# Fitting a nanobody to a helical face of YbaB

A helical surface that mixes greasy and polar side chains poses a double problem: a binder must cover the hydrocarbon without depriving nearby amides and carboxylates of hydrogen bonds. The DNA-binding protein YbaB from *Schaalia hyovaginalis* presented such a surface.

Target sequence: MGDVEEAYARLEAVRARAERQLREAQDRKDQFAQVSRDAQSHSATVRSPRGEVEVTAQATGRILNLTFSSNALALGSEKLAALVTETIARAQHDAATQGITLMSSVLPGDSPFYRSLSVQIEDTFPAPPARPTRGCIIGGSQ

Starting nanobody: QVQLVESGGGLVQAGGSLRLSCAASGSISSFLVVGWYRQAPGKQRELVAAILSRGLLLYADSVKGRFTLSRDNAKNTVYLQMNSLKPEDTAVYYCNVKDPSSYWGQGTQVTVSS

The predicted pose of the binder on its target:
Amino acid sequence: MGDVEEAYARLEAVRARAERQLREAQDRKDQFAQVSRDAQSHSATVRSPRGEVEVTAQATGRILNLTFSSNALALGSEKLAALVTETIARAQHDAATQGITLMSSVLPGDSPFYRSLSVQIEDTFPAPPARPTRGCIIGGSQ
Amino acid sequence: QVQLVESGGGLVQAGGSLRLSCAASGSISSFLVVGWYRQAPGKQRELVAAILSRGLLLYADSVKGRFTLSRDNAKNTVYLQMNSLKPEDTAVYYCNVKDPSSYWGQGTQVTVSS
Repeated sequence: MGDVEEAYARLEAVRARAERQLREAQDRKDQFAQVSRDAQSHSATVRSPRGEVEVTAQATGRILNLTFSSNALALGSEKLAALVTETIARAQHDAATQGITLMSSVLPGDSPFYRSLSVQIEDTFPAPPARPTRGCIIGGSQ
Repeated sequence: QVQLVESGGGLVQAGGSLRLSCAASGSISSFLVVGWYRQAPGKQRELVAAILSRGLLLYADSVKGRFTLSRDNAKNTVYLQMNSLKPEDTAVYYCNVKDPSSYWGQGTQVTVSS
């Protein structure tokens, strides 16, 4: 009976397509997990402008390393503490945003997902304010 | 400020090989991602192969086992060796570097005839 054989052939084709789609979905999930783990291990190293402080942070916010140059102590405690805090914040921000950039570059992206993640990163690891450049006069006050 | 120049594209028969090169004008040792993308007519650009900053290599499923991505840091160059080419590999191939700004080459055409 040609109609019965044709019906089974159709069911086989649907099953084969479903199996292929499931395998492709599993492969995407595995790739996402692999890239996500690599991105979480990503680190950024930031130095203060004159090299007084150097911080290495991971995309998760963990601080891996903090060093001072010999001239860091000349800043006084208040300026040094502010510089350390700013340098940490910049390193954490850079590591986290670079981790998202890495993921979005190589994974098929749902734009709302990466947008939401970027908002979460900016809430958790905001960039410090940009420092005024030398010779640039900013007339506003706040 | 990174300029990327692709070369090595062309017309090849199915089963043939090509080697694409991407020379960078600046250092790519501090990249986040370096790799190759391709775009066939009427299709979205897709990842072909990439090297991540920690050395992880990624390949699209359609090219695994046929394509090999490699890098020569001394020459600031990334290579894509393409073997066992198929007509469905026909596309414009683009070199891409992210640092963290994204830099793209102009593309090189690869055409695989049946």

All structures and changes in binding described here were computed from modelled interfaces, and none was measured. Residues are numbered sequentially along each chain, without an antibody numbering scheme. Each mutant was made from the best design so far and compared with it. Residues belong to the nanobody unless identified as the target's.

## Lysine in place of Leu56, phenylalanine in place of Leu58

In the second binding loop, CDR2, Leu56 lay against the target's Gln34 and Asp38, and Leu58 against its Val35 and Val106. The mutant came out far behind in the prediction. No reliable bound arrangement emerged, so the new charge and the larger ring could not be judged separately.

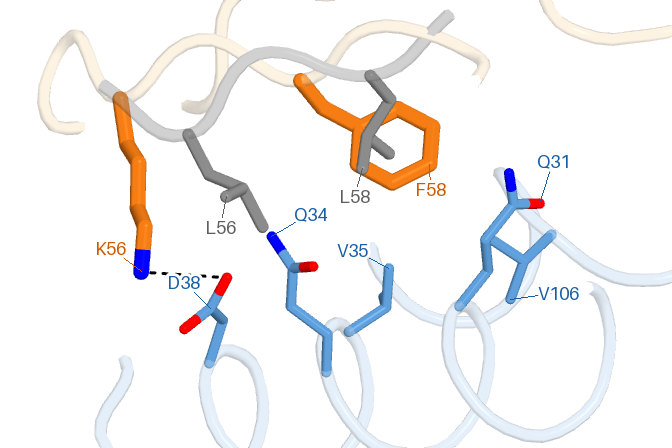
Lys56 and Phe58 near the target's Gln34, Val35, Asp38 and Val106, with old side chains gray, new ones orange and target residues blue. Each close-up shows one of several predicted models, with close polar atoms joined by dashes; some don't hold up in repeat predictions, and the text doesn't count them.

## Phenylalanine in place of Val33, tyrosine in place of Leu56

Val33, in CDR1, touched the target's Leu102 and Val106, while Leu56 met its Gln34 and Asp38. These mutations were predicted to weaken binding. Phe33 traded the target's Leu102 for Ser105, Tyr56 kept only its Asp38, and Arg54 lost a salt bridge to that aspartate. The rings may have been too bulky to preserve the fit.

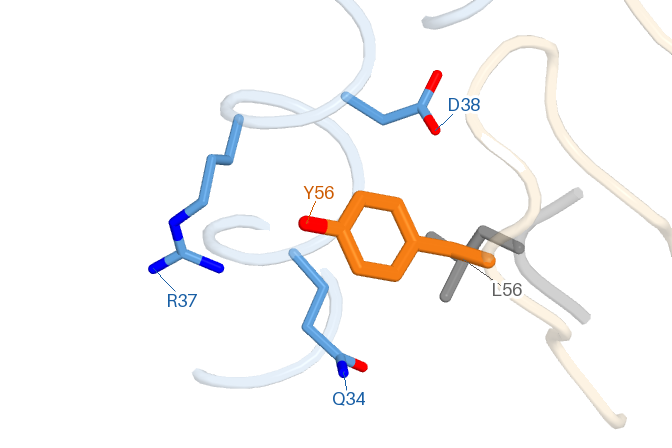
Tyrosine in place of Leu56, beside the target's Gln34, Arg37 and Asp38.

## Isoleucine in place of Leu32, leucine in place of Pro100

Leu32, in CDR1, rested on the target's Gln98 and Thr101, which Pro100 in CDR3 only grazed. The prediction put this mutant far behind, with no dependable placement on the target. Isoleucine branches closer to the backbone than leucine, and removing proline frees a loop, so either might have disturbed the fit.

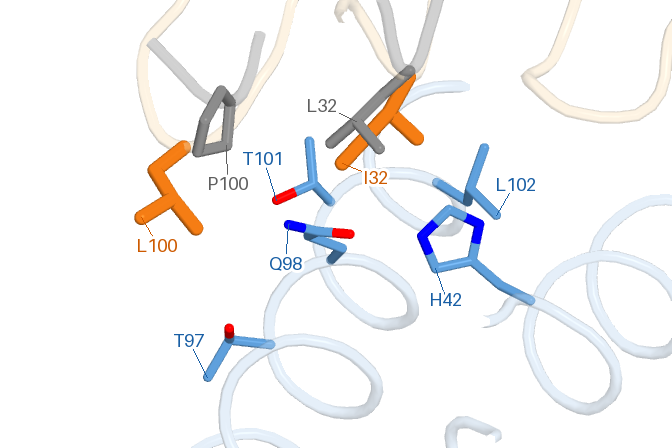
Ile32 and Leu100 near the target's Gln98, Thr101 and Leu102.

## Asparagine in place of Arg54, threonine in place of Pro100

Arg54, in CDR2, touched the target's Ser41 and formed a salt bridge with its Asp38, while Pro100 made only glancing contact. The pair was predicted to strengthen binding, and the mutant became the best design so far.

Asn54 hydrogen-bonded to the target's Asp38, and Thr100 had no consistent partner. The nanobody shifted: Leu47 and Leu52 left the target's Val106, Tyr59 gained a backbone hydrogen bond to its Gln31, and framework Lys64 formed a salt bridge with its Asp27. This new seating may explain the gain, though either mutation could have caused it.

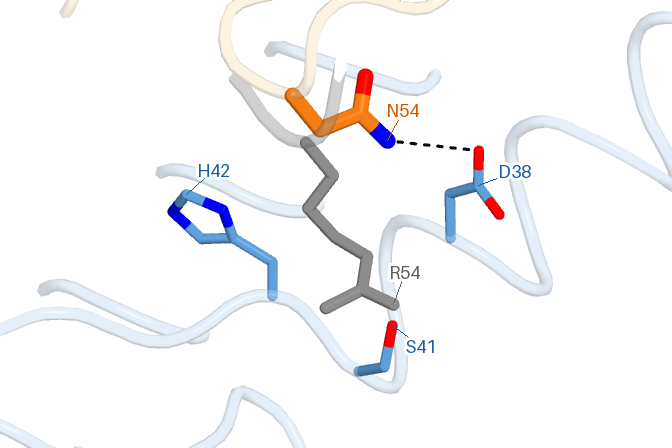
Asparagine in place of Arg54, beside the target's Asp38, Ser41 and His42.

## Alanine in place of Leu32, glutamate in place of Leu56

Leu32 still covered the target's Gln98 and Thr101, while Leu56 now touched only its Gln34. This mutant fell far behind in the prediction and could not be placed with confidence. Alanine offers little packing surface, and glutamate would plausibly be repelled by the target's Asp38.

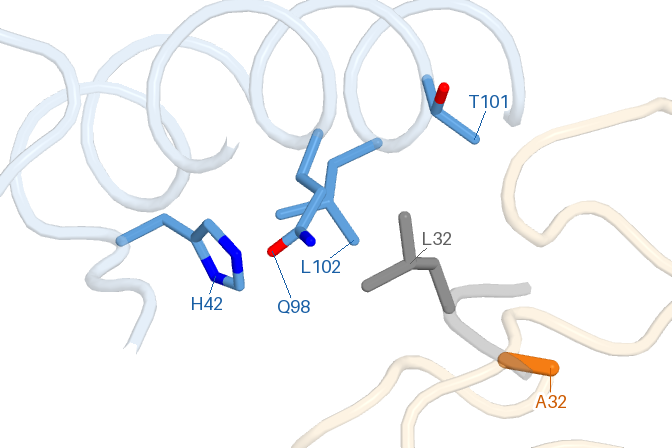
Ala32, overlaid on the earlier pose, near the target's Gln98, Thr101 and Leu102.

## Tyrosine in place of Phe31, arginine in place of Leu56

Phe31, in CDR1, had no lasting contact with the target, and Leu56 leaned on the target's Gln34. The mutant came out ahead in the prediction and became the best design so far, retaining Asn54 and Thr100.

Tyr31 also lacked a steady partner, but Arg56 packed against the target's Asp38 and formed a salt bridge with it. Arginine's flat, charged tip suits a carboxylate, making it the likelier contributor, although it was not tested alone. Lysine here had fared poorly in a different combination, so positive charge was no guarantee.

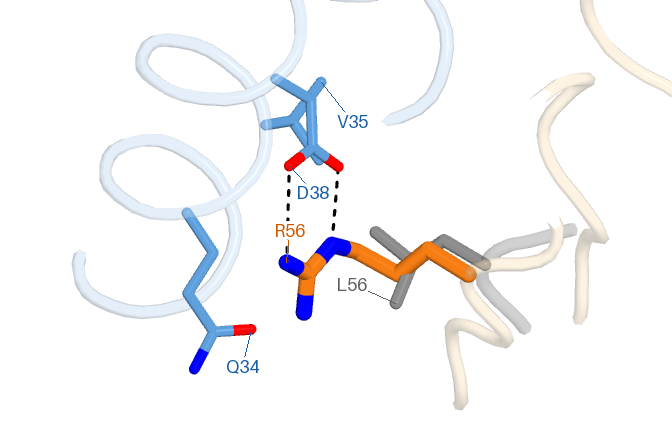
Arginine in place of Leu56, beside the target's Gln34, Val35 and Asp38.

## Aspartate in place of Lys98, glycine in place of Asp99

In CDR3, Lys98 lay along the target's Thr101 and Ser104, and Asp99 made a backbone hydrogen bond to that threonine. Binding was predicted to weaken greatly. Asp98 hydrogen-bonded to the target's Ser105, but Gly99 only brushed its Thr101. Framework Tyr37 also stopped packing on the target's Ser105, and Tyr59 lost its hydrogen bond. A shorter side chain and a looser backbone may have unsettled the wider interface.

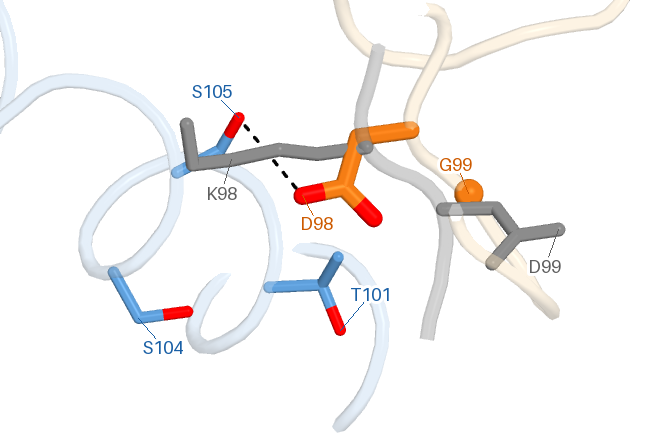
Asp98 and Gly99 near the target's Thr101, Ser104 and Ser105.

## Phenylalanine in place of Leu52, tyrosine in place of Ser53

In CDR2, Leu52 sat against the target's Val35 and Leu102, while Ser53 just reached its His42 and Leu102. The mutant came out far behind in the prediction. Phe52 spread onto the target's Asp38 and Ser105, and Tyr53 hydrogen-bonded to its His42. However, Val33 and Tyr37 both lost hold of the target's Ser105, suggesting that the added bulk displaced more useful contacts.

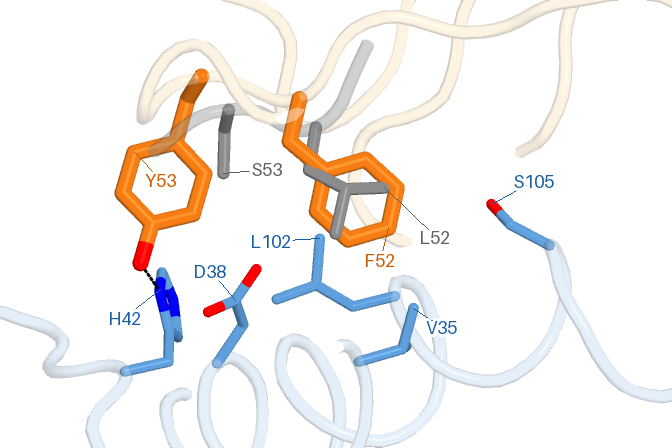
Phe52 and Tyr53 among the target's Val35, Asp38, His42, Leu102 and Ser105.

## Proline in place of Leu52, asparagine in place of Asp99

Leu52 spanned the target's Val35 and Leu102, and Asp99 was hydrogen-bonded to its Thr101. These mutations were predicted to weaken binding sharply. Asn99 preserved that bond, but Pro52 scarcely reached the target's Leu102, and Lys64 lost its salt bridge. Proline was the likelier cause, since it shortens the hydrophobic side chain and constrains the backbone.

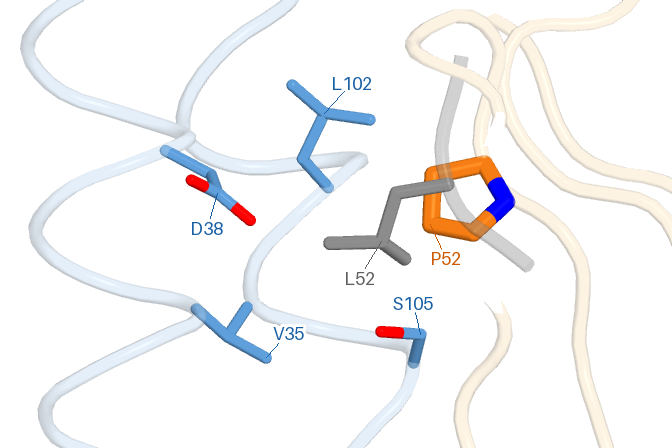
Proline in place of Leu52, near the target's Val35 and Leu102.

## Arginine in place of Asn54, histidine in place of Arg56

Both old residues engaged the target's Asp38, by hydrogen bond and salt bridge respectively. The prediction left this mutant far behind. Arg54 bonded to the target's Ser41 instead, and His56 hydrogen-bonded to its Asp38 without a salt bridge. Tyr59 also lost its hydrogen bond. Histidine, shorter and usually neutral, probably substituted poorly for arginine, although restoring Arg54 may have mattered too.

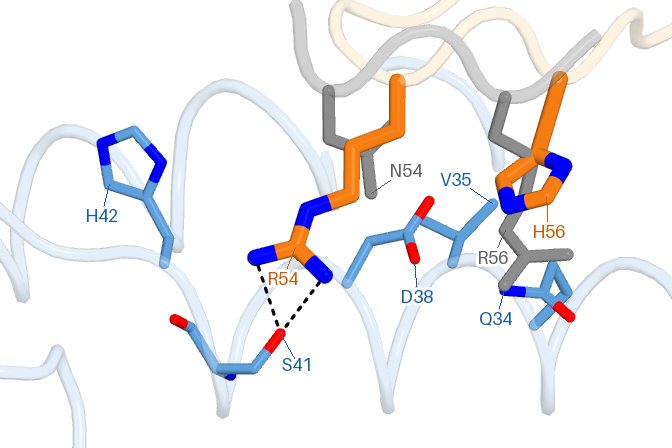
Arg54 and His56 near the target's Asp38, Ser41 and His42.

## Arginine in place of Leu32, glutamine in place of Arg56

Leu32 pressed on the target's Gln98 and Thr101, and Arg56 paired with its Asp38. Much weaker binding was predicted, and no convincing complex formed. A charge at a packing position and the removal of a salt bridge were both plausible causes.

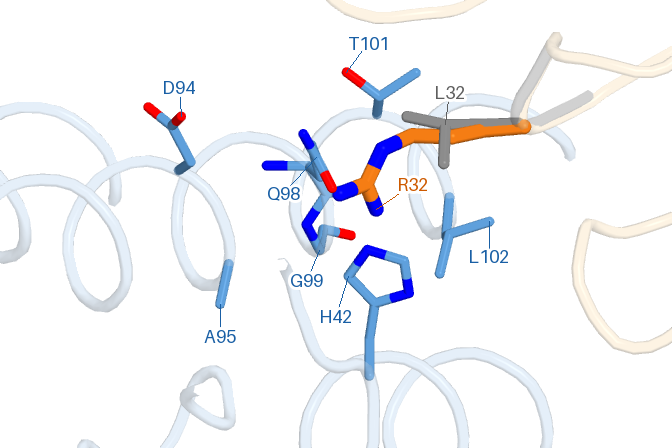
Arg32, overlaid on the earlier pose, near the target's Asp94, Gln98 and Thr101.

## Serine in place of Tyr59, threonine in place of Asp99

Tyr59, in CDR2, and Asp99 made backbone hydrogen bonds to the target's Gln31 and Thr101, respectively. The mutant came out about level in the prediction and was not carried forward. Ser59 kept its bond, suggesting that the ring was dispensable. Thr99 lost its bond, a loss perhaps offset by a new one between Arg56 and the target's Gln34.

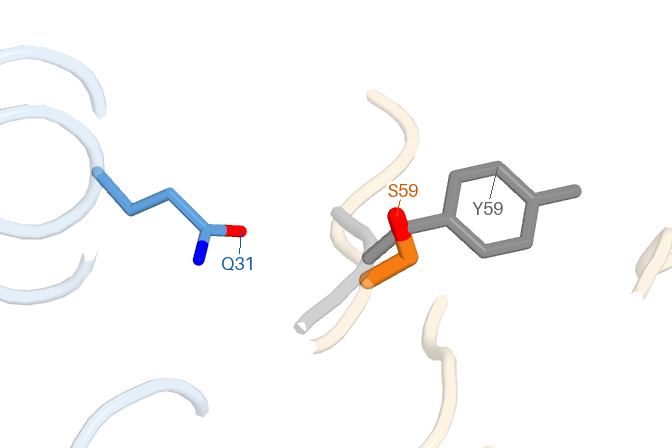
Serine in place of Tyr59, beside the target's Gln31.

## Asparagine in place of Leu32, glutamine in place of Asp99

Both old residues met the target's Thr101, and Leu32 also covered its Gln98. This mutant came out far behind in the prediction, without a trustworthy bound structure. Since position 99 had tolerated threonine, suspicion fell mainly on the polar replacement for leucine.

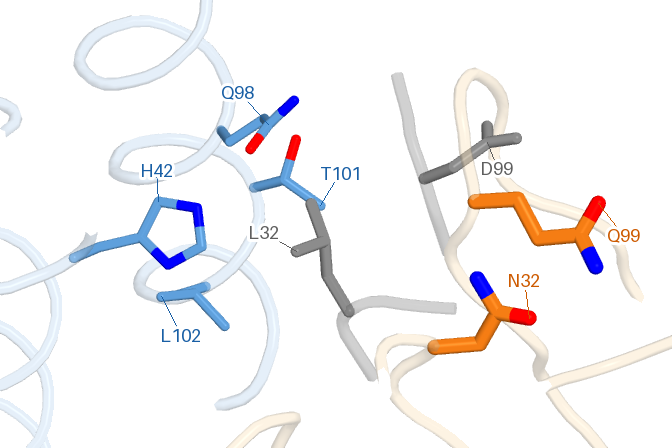
Asn32 and Gln99, overlaid on the earlier pose, near the target's Gln98 and Thr101.

## Valine in place of Leu58, aspartate in place of Thr100

Leu58 rested on the target's Val35, and Thr100 skimmed its Thr101. The mutations were predicted to weaken binding. Val58 touched the target's Gln31 and Val106 instead, while Asp100 hardly met its Gln98. Leu47 and Leu52 returned to the target's Val106, and Tyr59 lost its hydrogen bond, suggesting a drift toward the starting arrangement.

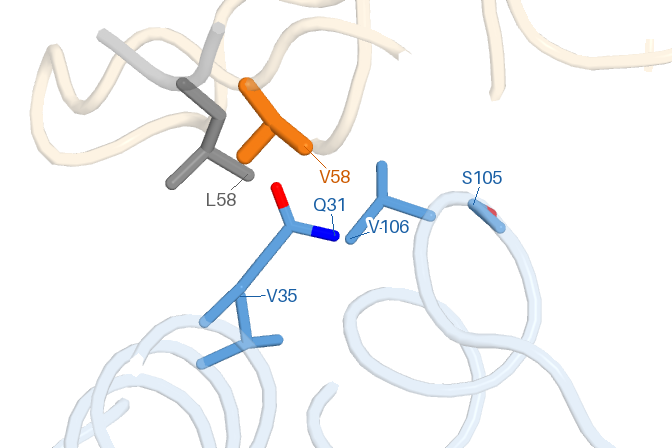
Valine in place of Leu58, near the target's Gln31, Val35 and Val106.

## Threonine in place of Ser53, leucine in place of Tyr59

Ser53 lightly touched the target's His42 and Leu102, and Tyr59 made its backbone hydrogen bond to the target's Gln31. Predicted binding was essentially unchanged, and neither mutation was kept. The contacts persisted, as would be expected of a small addition at position 53 and a main-chain interaction at position 59.

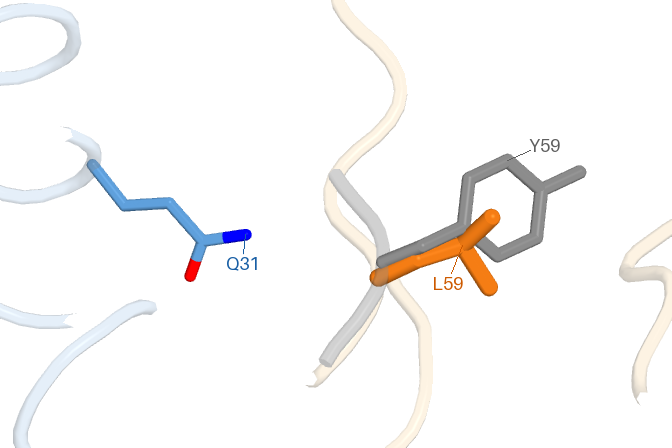
Leucine in place of Tyr59, beside the target's Gln31.

## What this target wants from a binder

The best design overall carried Tyr31, Asn54, Arg56 and Thr100. It came out far ahead of the starting nanobody in the prediction, with a confidently modelled interface.

Final nanobody: QVQLVESGGGLVQAGGSLRLSCAASGSISSYLVVGWYRQAPGKQRELVAAILSNGRLLYADSVKGRFTLSRDNAKNTVYLQMNSLKPEDTAVYYCNVKDTSSYWGQGTQVTVSS

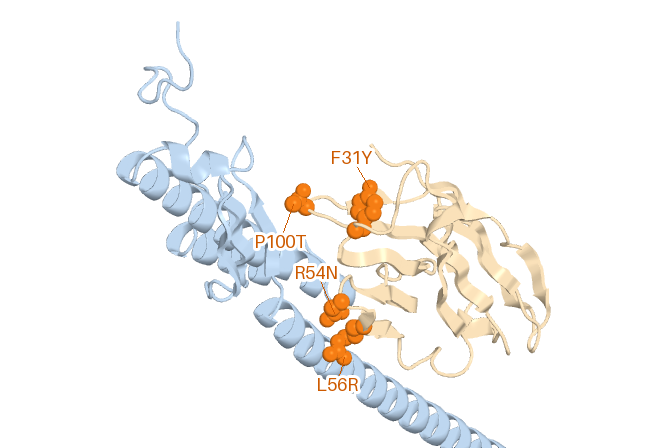
The final complex, with the target pale blue, the nanobody pale orange and the mutated side chains as orange spheres.

The predictions favored moderately sized aliphatic side chains at the center: Leu52 and Leu58 against the target's Val35, Val33 and Leu52 against its Leu102, and Leu32 against its Gln98 and Thr101. Around them, they favored Asn54 and Arg56 at the target's Asp38, Lys64 at its Asp27, Tyr37 at its Ser105, and Lys98 along its Thr101 and Ser104. Position 59, which bonded through its backbone, accepted quite different side chains.

Because the mutations came in pairs, the cautions remain inferences. The predictions argued against replacing Leu32, crowding positions 33, 52, 53 and 58 with aromatic rings, shortening Leu52 or Leu58, and giving up Arg56 or Lys98. Extra contacts were of little use when they came at the cost of those that seated the nanobody.